The target was a MafI family immunity protein from a viral metagenome.

Target sequence: MKVTNTDLLKNRYKYSIDILEQNIVENHLDEKILLATQKLTPEFCVKYILDLDIEGGGEESYIFDVCYILGFQKHITEKELMDLIST

Starting antibody Fv, numbered sequentially along each chain: VH: EVQLVQSGAEVKKPGSSVKVSCKASGYSIRNDIISWVRQAPGQGLEWMGEIDVLFGDTYYAQKFQGRVTITADESTSTAYMELSSLRSEDTAVYYCARMDKWRPTAFDYWGQGTLVTVSS VL: NFMLTQPHSVSESPGKTVTISCTRSSGNVRYYSVQWYQQRPGSAPTTVIYRNTNRPSGVPDRFSGSIDSSSNSASLTISGLKTEDEADYYCQSYDSSSNAYVFGGGTKLTVL

Predicted structure:
Amino acid sequence: MKVTNTDLLKNRYKYSIDILEQNIVENHLDEKILLATQKLTPEFCVKYILDLDIEGGGEESYIFDVCYILGFQKHITEKELMDLIST
Amino acid sequence: EVQLVQSGAEVKKPGSSVKVSCKASGYSIRNDIISWVRQAPGQGLEWMGEIDVLFGDTYYAQKFQGRVTITADESTSTAYMELSSLRSEDTAVYYCARMDKWRPTAFDYWGQGTLVTVSS
Amino acid sequence: NFMLTQPHSVSESPGKTVTISCTRSSGNVRYYSVQWYQQRPGSAPTTVIYRNTNRPSGVPDRFSGSIDSSSNSASLTISGLKTEDEADYYCQSYDSSSNAYVFGGGTKLTVL
Repeated sequence: MKVTNTDLLKNRYKYSIDILEQNIVENHLDEKILLATQKLTPEFCVKYILDLDIEGGGEESYIFDVCYILGFQKHITEKELMDLIST
Repeated sequence: EVQLVQSGAEVKKPGSSVKVSCKASGYSIRNDIISWVRQAPGQGLEWMGEIDVLFGDTYYAQKFQGRVTITADESTSTAYMELSSLRSEDTAVYYCARMDKWRPTAFDYWGQGTLVTVSS
Repeated sequence: NFMLTQPHSVSESPGKTVTISCTRSSGNVRYYSVQWYQQRPGSAPTTVIYRNTNRPSGVPDRFSGSIDSSSNSASLTISGLKTEDEADYYCQSYDSSSNAYVFGGGTKLTVL
């Protein structure tokens, strides 16, 4: 099933993780749009979104820290993310 | 230039409600996260809650859950905060502040503040 | 309960450097970005640092931010201190356990 960023914006909480994984690379799904529109898993966030080093950088780098992800995905806990990072 | 202009000061009695407005000039708030932050006299800043204007989602600090309602009217570029069951400890300056929804890292614009005084 | 702890006050002479700390009570500072706001008397706060180290347009480069993972803290550093820097300074971060933004208690900077 083909899913685009426009589809994500029009259809909140619609797509399964499997569908999102099939499309994120091939259709260049935007991480901010995914976070704002879909219910993600900790595993998906760690694999495709999370950037662990936020000590500095420009306006565009390192935006996808733990705080950013948890602010959008309120069903995900810090422990769930940290447990995946430590493995 | 982005400006957030708030409604004027209010004097309220305990047990009543107050509704403060926050109007954006020079742009649409559609892509904003609008937060409300208060500051009691001589005290620090306290986050109350927010609205994602595009989707209408609201999130409130636990302390205010059940007493605060945050709304937005995209057509007038205005956000509102209503606080009910007022007490004297609710006397404070109330600020609206915005984040860019797509880069929600800082409150980059603040309203001028609205003094709400609760006294009998 | 989650807290951001700041010193109540700091003071320093014009031209010198001051550092204001902000310590998280839980959650690693490497994972929760810290913002800094300046508030002059009678005015709304303004952002001086976001995402630990970034300055908004118009903020002088004598304002800088940093984090220290070993003390779980962030710092605001103001070099070349000017009398106009006299203000209250607040750090802010996110608390995932309560899904809330939290401000530090504030630091009054006096320039003598």

All structures and binding outcomes here were computed predictions, not measurements.

The first step made light-chain Y94H in CDR-L3, which was predicted to come out behind the starting design. The tyrosine had rested against target C67 and G71, whereas histidine only grazed target G71 and K74. Heavy-chain W102 gained contact with target L9, but light-chain Y32 lost target C67. The smaller, more polar ring probably covered this helix less well, and the starting design remained the current lead.

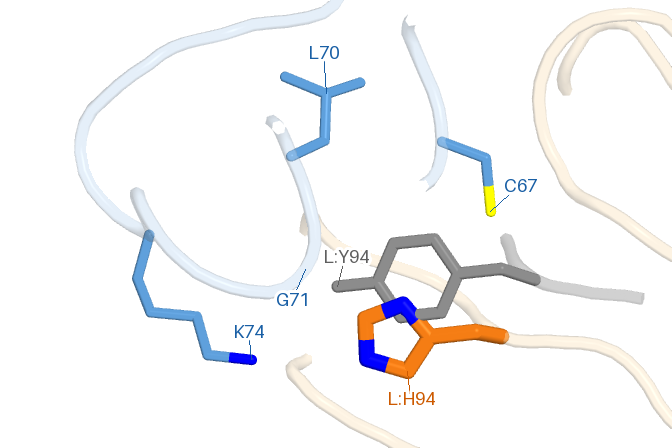
Light-chain Y94H is shown with the old side chain gray, the new one orange, and target C67, L70, G71 and K74 blue. Dashes in these pictures mark polar contacts in a single prediction; the description keeps to bonds found in a majority of the models.

For the light-chain S33L/N52Y variant, predicted affinity stayed about level with the current lead. Leucine, like serine, merely brushed target D65 and C67, and neither residue at position 52 made steady contact. The added bulk apparently found nothing to grip, and the pair was dropped.

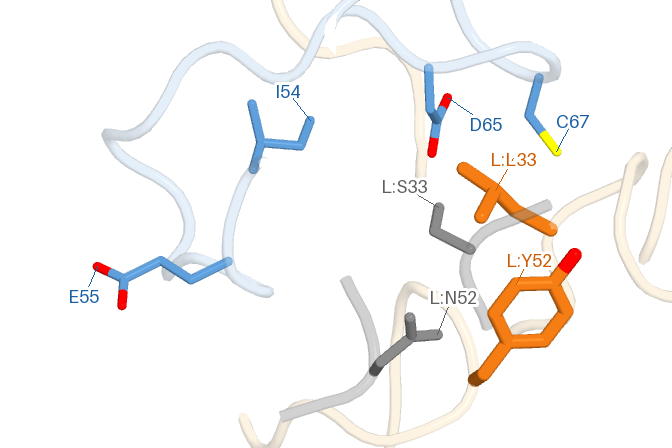
Light-chain S33L/N52Y is shown near target I54, E55, D65 and C67.

Modelling placed light-chain N99H roughly level with the current lead. Histidine settled against target K74, which asparagine had scarcely reached, while heavy-chain R103 lost contact with target I63. With no clear net gain, the mutation was not kept.

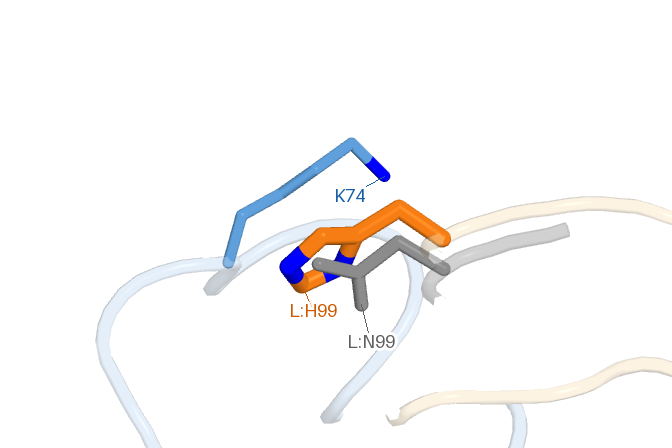
Light-chain N99H is shown beside target K74.

Predicted binding under heavy-chain F55W/P104R was improved. In CDR-H2, tryptophan covered target R12 and T37 as phenylalanine had. In CDR-H3, arginine kept proline's contacts with target Y68 and F72, and also reached G71, hydrogen bonding to its backbone. That bond may have outweighed repulsion from nearby target K74, although neither mutation was tested alone. This variant became the current lead.

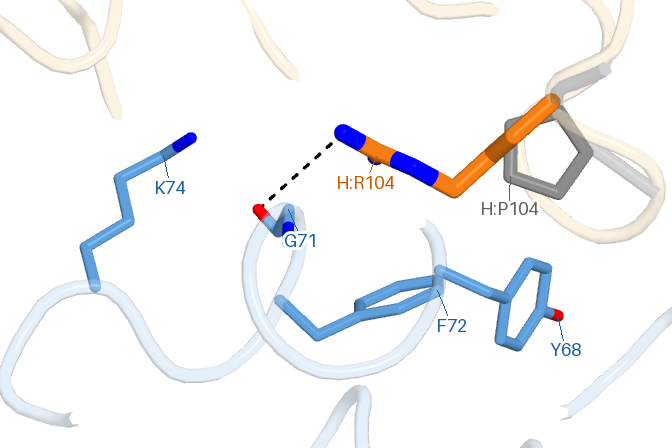
Heavy-chain P104R is shown with target Y68, G71, F72 and K74.

The call for heavy-chain R103G with light-chain Y31K was that predicted binding was sharply down. Glycine gave up arginine's salt bridges to target E59 and E60. Lysine retained contact with target M82 but lost tyrosine's packing against L52 and V66 and its backbone hydrogen bond with C67. A looser CDR-H3, a charge on a hydrophobic patch, or both could have been responsible. The pair was rejected.

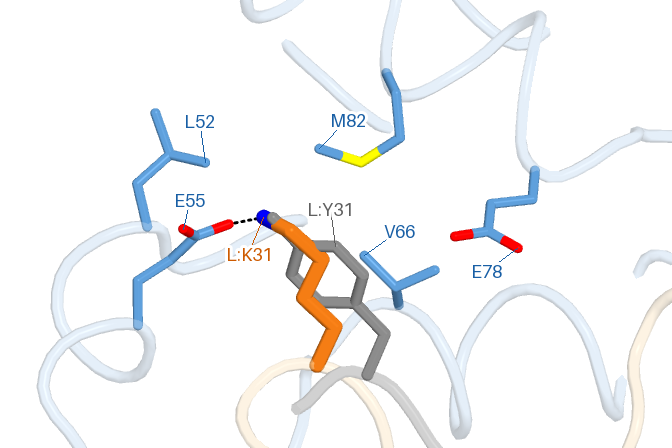
Light-chain Y31K is shown with target L52, E55, V66, E78 and M82.

Heavy-chain W102Y with light-chain N28D was expected to come out far behind the current lead, and was discarded. The tryptophan had lain against target K32, I33 and A36, with a backbone hydrogen bond to Y68, while the asparagine had only skimmed target E78. The variant could not be placed reliably, so its contacts offered no explanation. Shrinking the ring or putting an acid near target E78 might each have hurt.

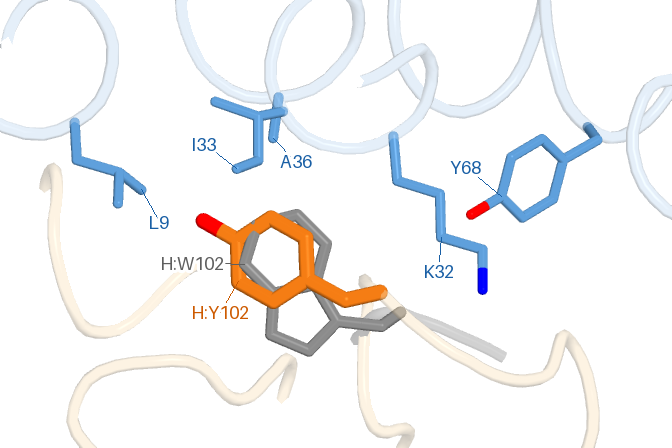
Heavy-chain W102Y is shown with target L9, K32, I33, A36 and Y68.

For the variant combining heavy-chain N31D with light-chain S33H/N99H, predicted affinity rose. Heavy-chain position 31 still made no steady contact, and light-chain position 33 traded a glancing contact with target C67 for one with D65. Light-chain N99 already leaned on target K74 in this background, and histidine added a hydrogen bond to that residue's backbone. Since N99H alone had been neutral earlier, the credit could not be assigned. All three mutations were carried forward.

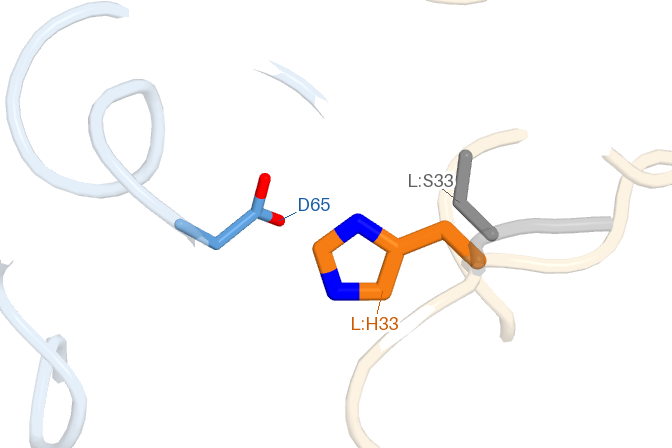
Light-chain S33H is shown beside target D65.

Modelling placed heavy-chain R104A with light-chain G27N below the current lead. Alanine touched target I63 and Y68 but lost arginine's hold on G71 and F72, and heavy-chain K101 replaced W102 in the backbone bond to target Y68. Light-chain N27 gained a hydrogen bond to target E78, which apparently did not compensate for the altered CDR-H3 contacts. Neither mutation was retained.

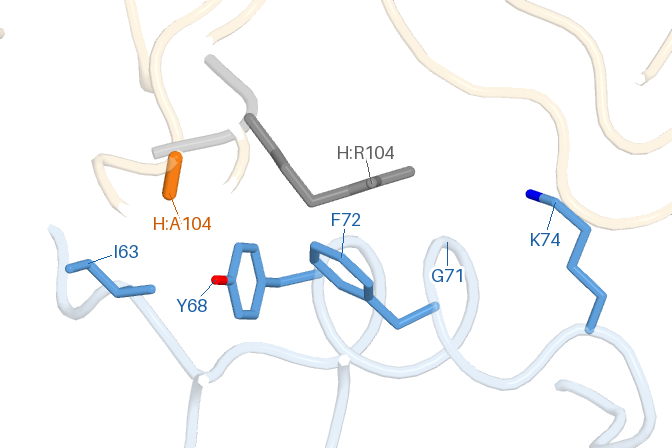
Heavy-chain R104A is shown with target I63, Y68, G71, F72 and K74.

Computed binding under heavy-chain K101F was improved. Lysine had contacted target F72, whereas phenylalanine spanned both F72 and A36, probably suiting this nonpolar patch better than a flexible, charged chain. Among other shifts, neighbouring heavy-chain W102 gained contact with target I33. This gain belonged to a single mutation, which joined the current lead.

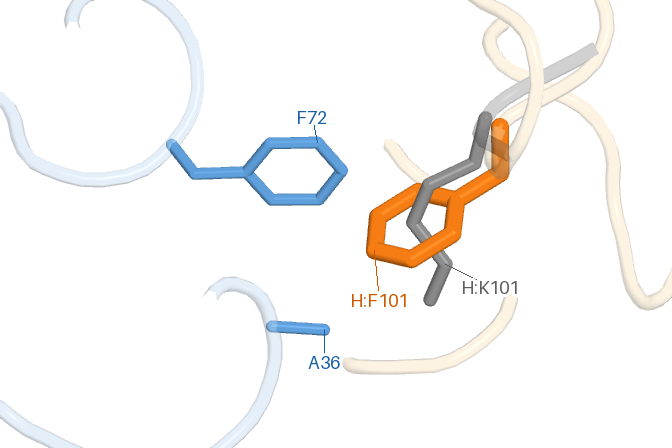
Heavy-chain K101F is shown with target A36 and F72.

The call for light-chain T53S was that predicted binding was essentially flat. Neither side chain at this CDR-L2 position engaged the target steadily, so the lost methyl group presumably mattered little. Threonine stayed.

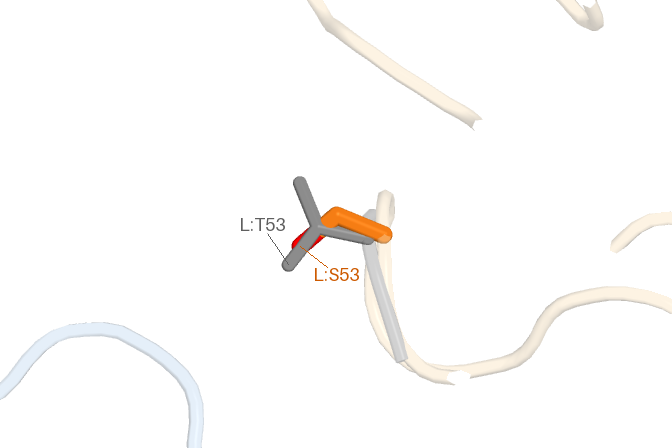
Light-chain T53S is shown with no target residue close enough to draw.

Heavy-chain W55F/R104P, which restored both starting residues, was predicted to come out far behind the current lead. Phenylalanine still met target R12. Proline touched target Y68 and F72 but could not donate the hydrogen bond to G71, and adjacent heavy-chain R103 lost contacts with target E59 and E60. New contacts from light-chain R51 to target Y62 and D65 did not make up the difference. The pattern pointed to position 104 without isolating it, and the reversal was rejected.

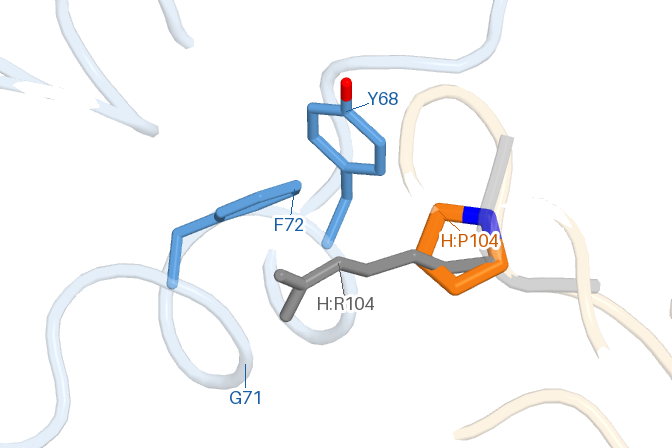
Heavy-chain R104P is shown with target Y68, G71 and F72.

For heavy-chain R103T with light-chain N28Q, modelled affinity stayed about level. Threonine lost arginine's salt bridge to target E60 and its bonds to the E59 and E60 backbone, yet still nestled against E60 and Y62. Glutamine, like asparagine, hardly reached target E78. This suggested that lost charge alone had not explained the earlier fall with glycine. The current lead was unchanged.

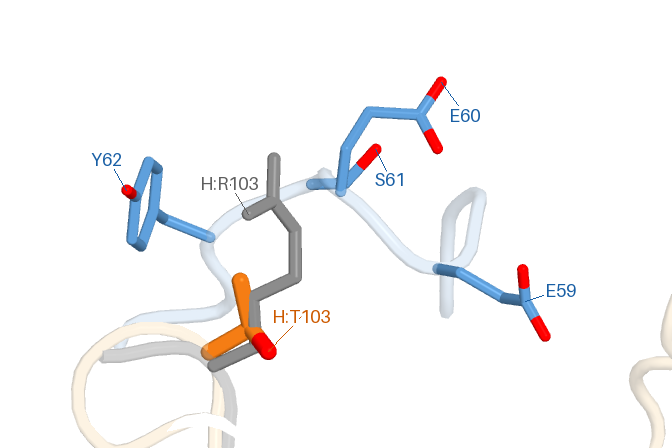
Heavy-chain R103T is shown with target E59, E60, S61 and Y62.

The prediction placed light-chain R30K/Y32F about level with the current lead. Position 30 had no steady contact either way. Phenylalanine preserved tyrosine's packing against target C67, L70 and E78 but lost the hydrogen bond to E78, implying that the ring mattered more than its hydroxyl. The pair was set aside.

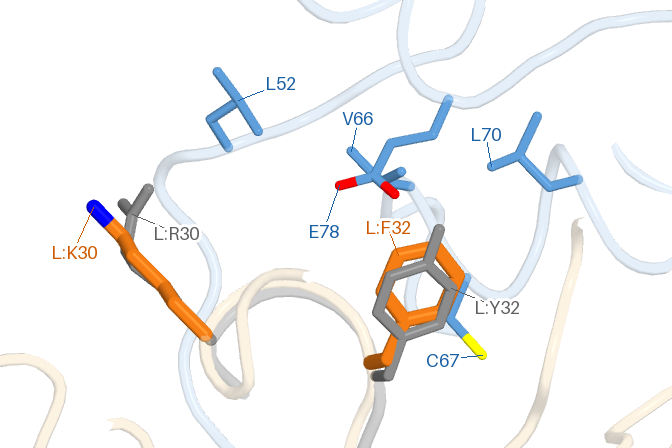
Light-chain R30K/Y32F is shown with target L52, V66, C67, L70 and E78.

Predicted binding under heavy-chain W55Y with light-chain R51S was preserved. Tyrosine lay against target R12 as tryptophan had. Serine surrendered arginine's backbone bonds to target G57 and G58 and its contact with I63, so these seemed dispensable, unless the two mutations offset each other. Neither was adopted.

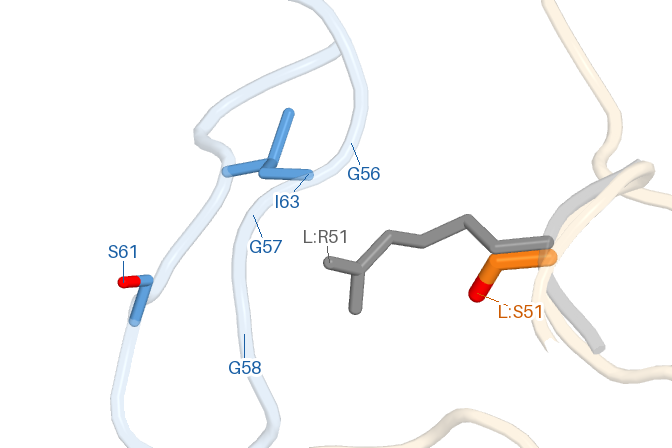
Light-chain R51S is shown with target G56, G57, G58, S61 and I63.

The call for heavy-chain D52E/L54F was that predicted binding was up. Neither original CDR-H2 residue had made steady contact. Glutamate, one methylene longer than aspartate, formed a salt bridge with target K74, while phenylalanine just brushed target L9. Heavy-chain W55 also gained a bond to the backbone of target A36, although light-chain Y94 lost its bond to target K74. The salt bridge was a plausible but unisolated cause, and both mutations were kept.

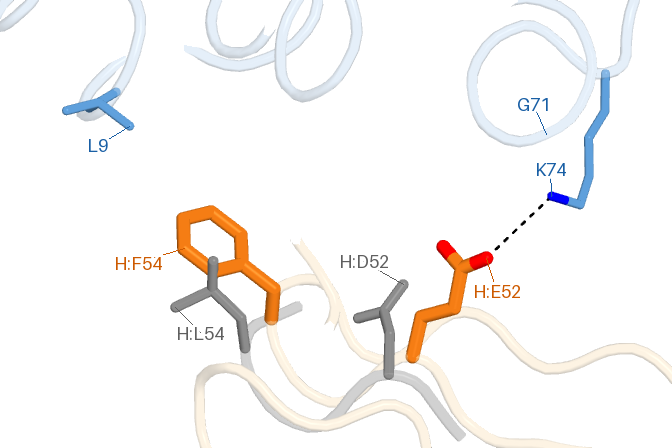
Heavy-chain D52E/L54F is shown with target L9, G71 and K74.

The best design thus carried heavy-chain N31D/D52E/L54F/F55W/K101F/P104R and light-chain S33H/N99H. It was predicted to bind far better than the start, through a confidently modelled interface.

Final sequence: VH: EVQLVQSGAEVKKPGSSVKVSCKASGYSIRDDIISWVRQAPGQGLEWMGEIEVFWGDTYYAQKFQGRVTITADESTSTAYMELSSLRSEDTAVYYCARMDFWRRTAFDYWGQGTLVTVSS VL: NFMLTQPHSVSESPGKTVTISCTRSSGNVRYYHVQWYQQRPGSAPTTVIYRNTNRPSGVPDRFSGSIDSSSNSASLTISGLKTEDEADYYCQSYDSSSHAYVFGGGTKLTVL

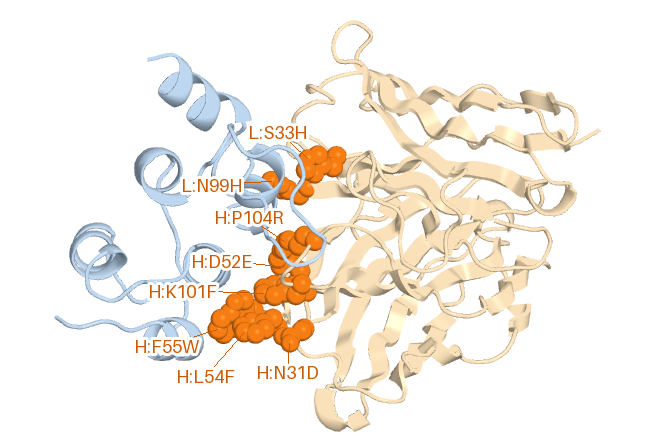
The final complex is shown with the target pale blue, the binder pale orange, and side chains that differ from the start as orange spheres.

Overall, the predictions favored a binder that laid aromatic side chains on the target's helices. Heavy-chain F101 and W102 covered the surface around target I33, A36 and F72, while light-chain Y31, Y32 and Y94 covered V66, C67, G71 and M82. Phenylalanine also served at light-chain position 32, as did either tryptophan or tyrosine at heavy-chain position 55, against target R12. Around these rings, the favored designs had polar side chains with enough reach: heavy-chain R104 to the backbone of target G71, and heavy-chain E52 and light-chain H99 to target K74.

The predictions disfavored histidine at light-chain position 94. On the less direct evidence of paired mutations, they also argued against shrinking heavy-chain W102, replacing heavy-chain R104 with alanine or proline, putting glycine at heavy-chain position 103, or exchanging light-chain Y31 for lysine.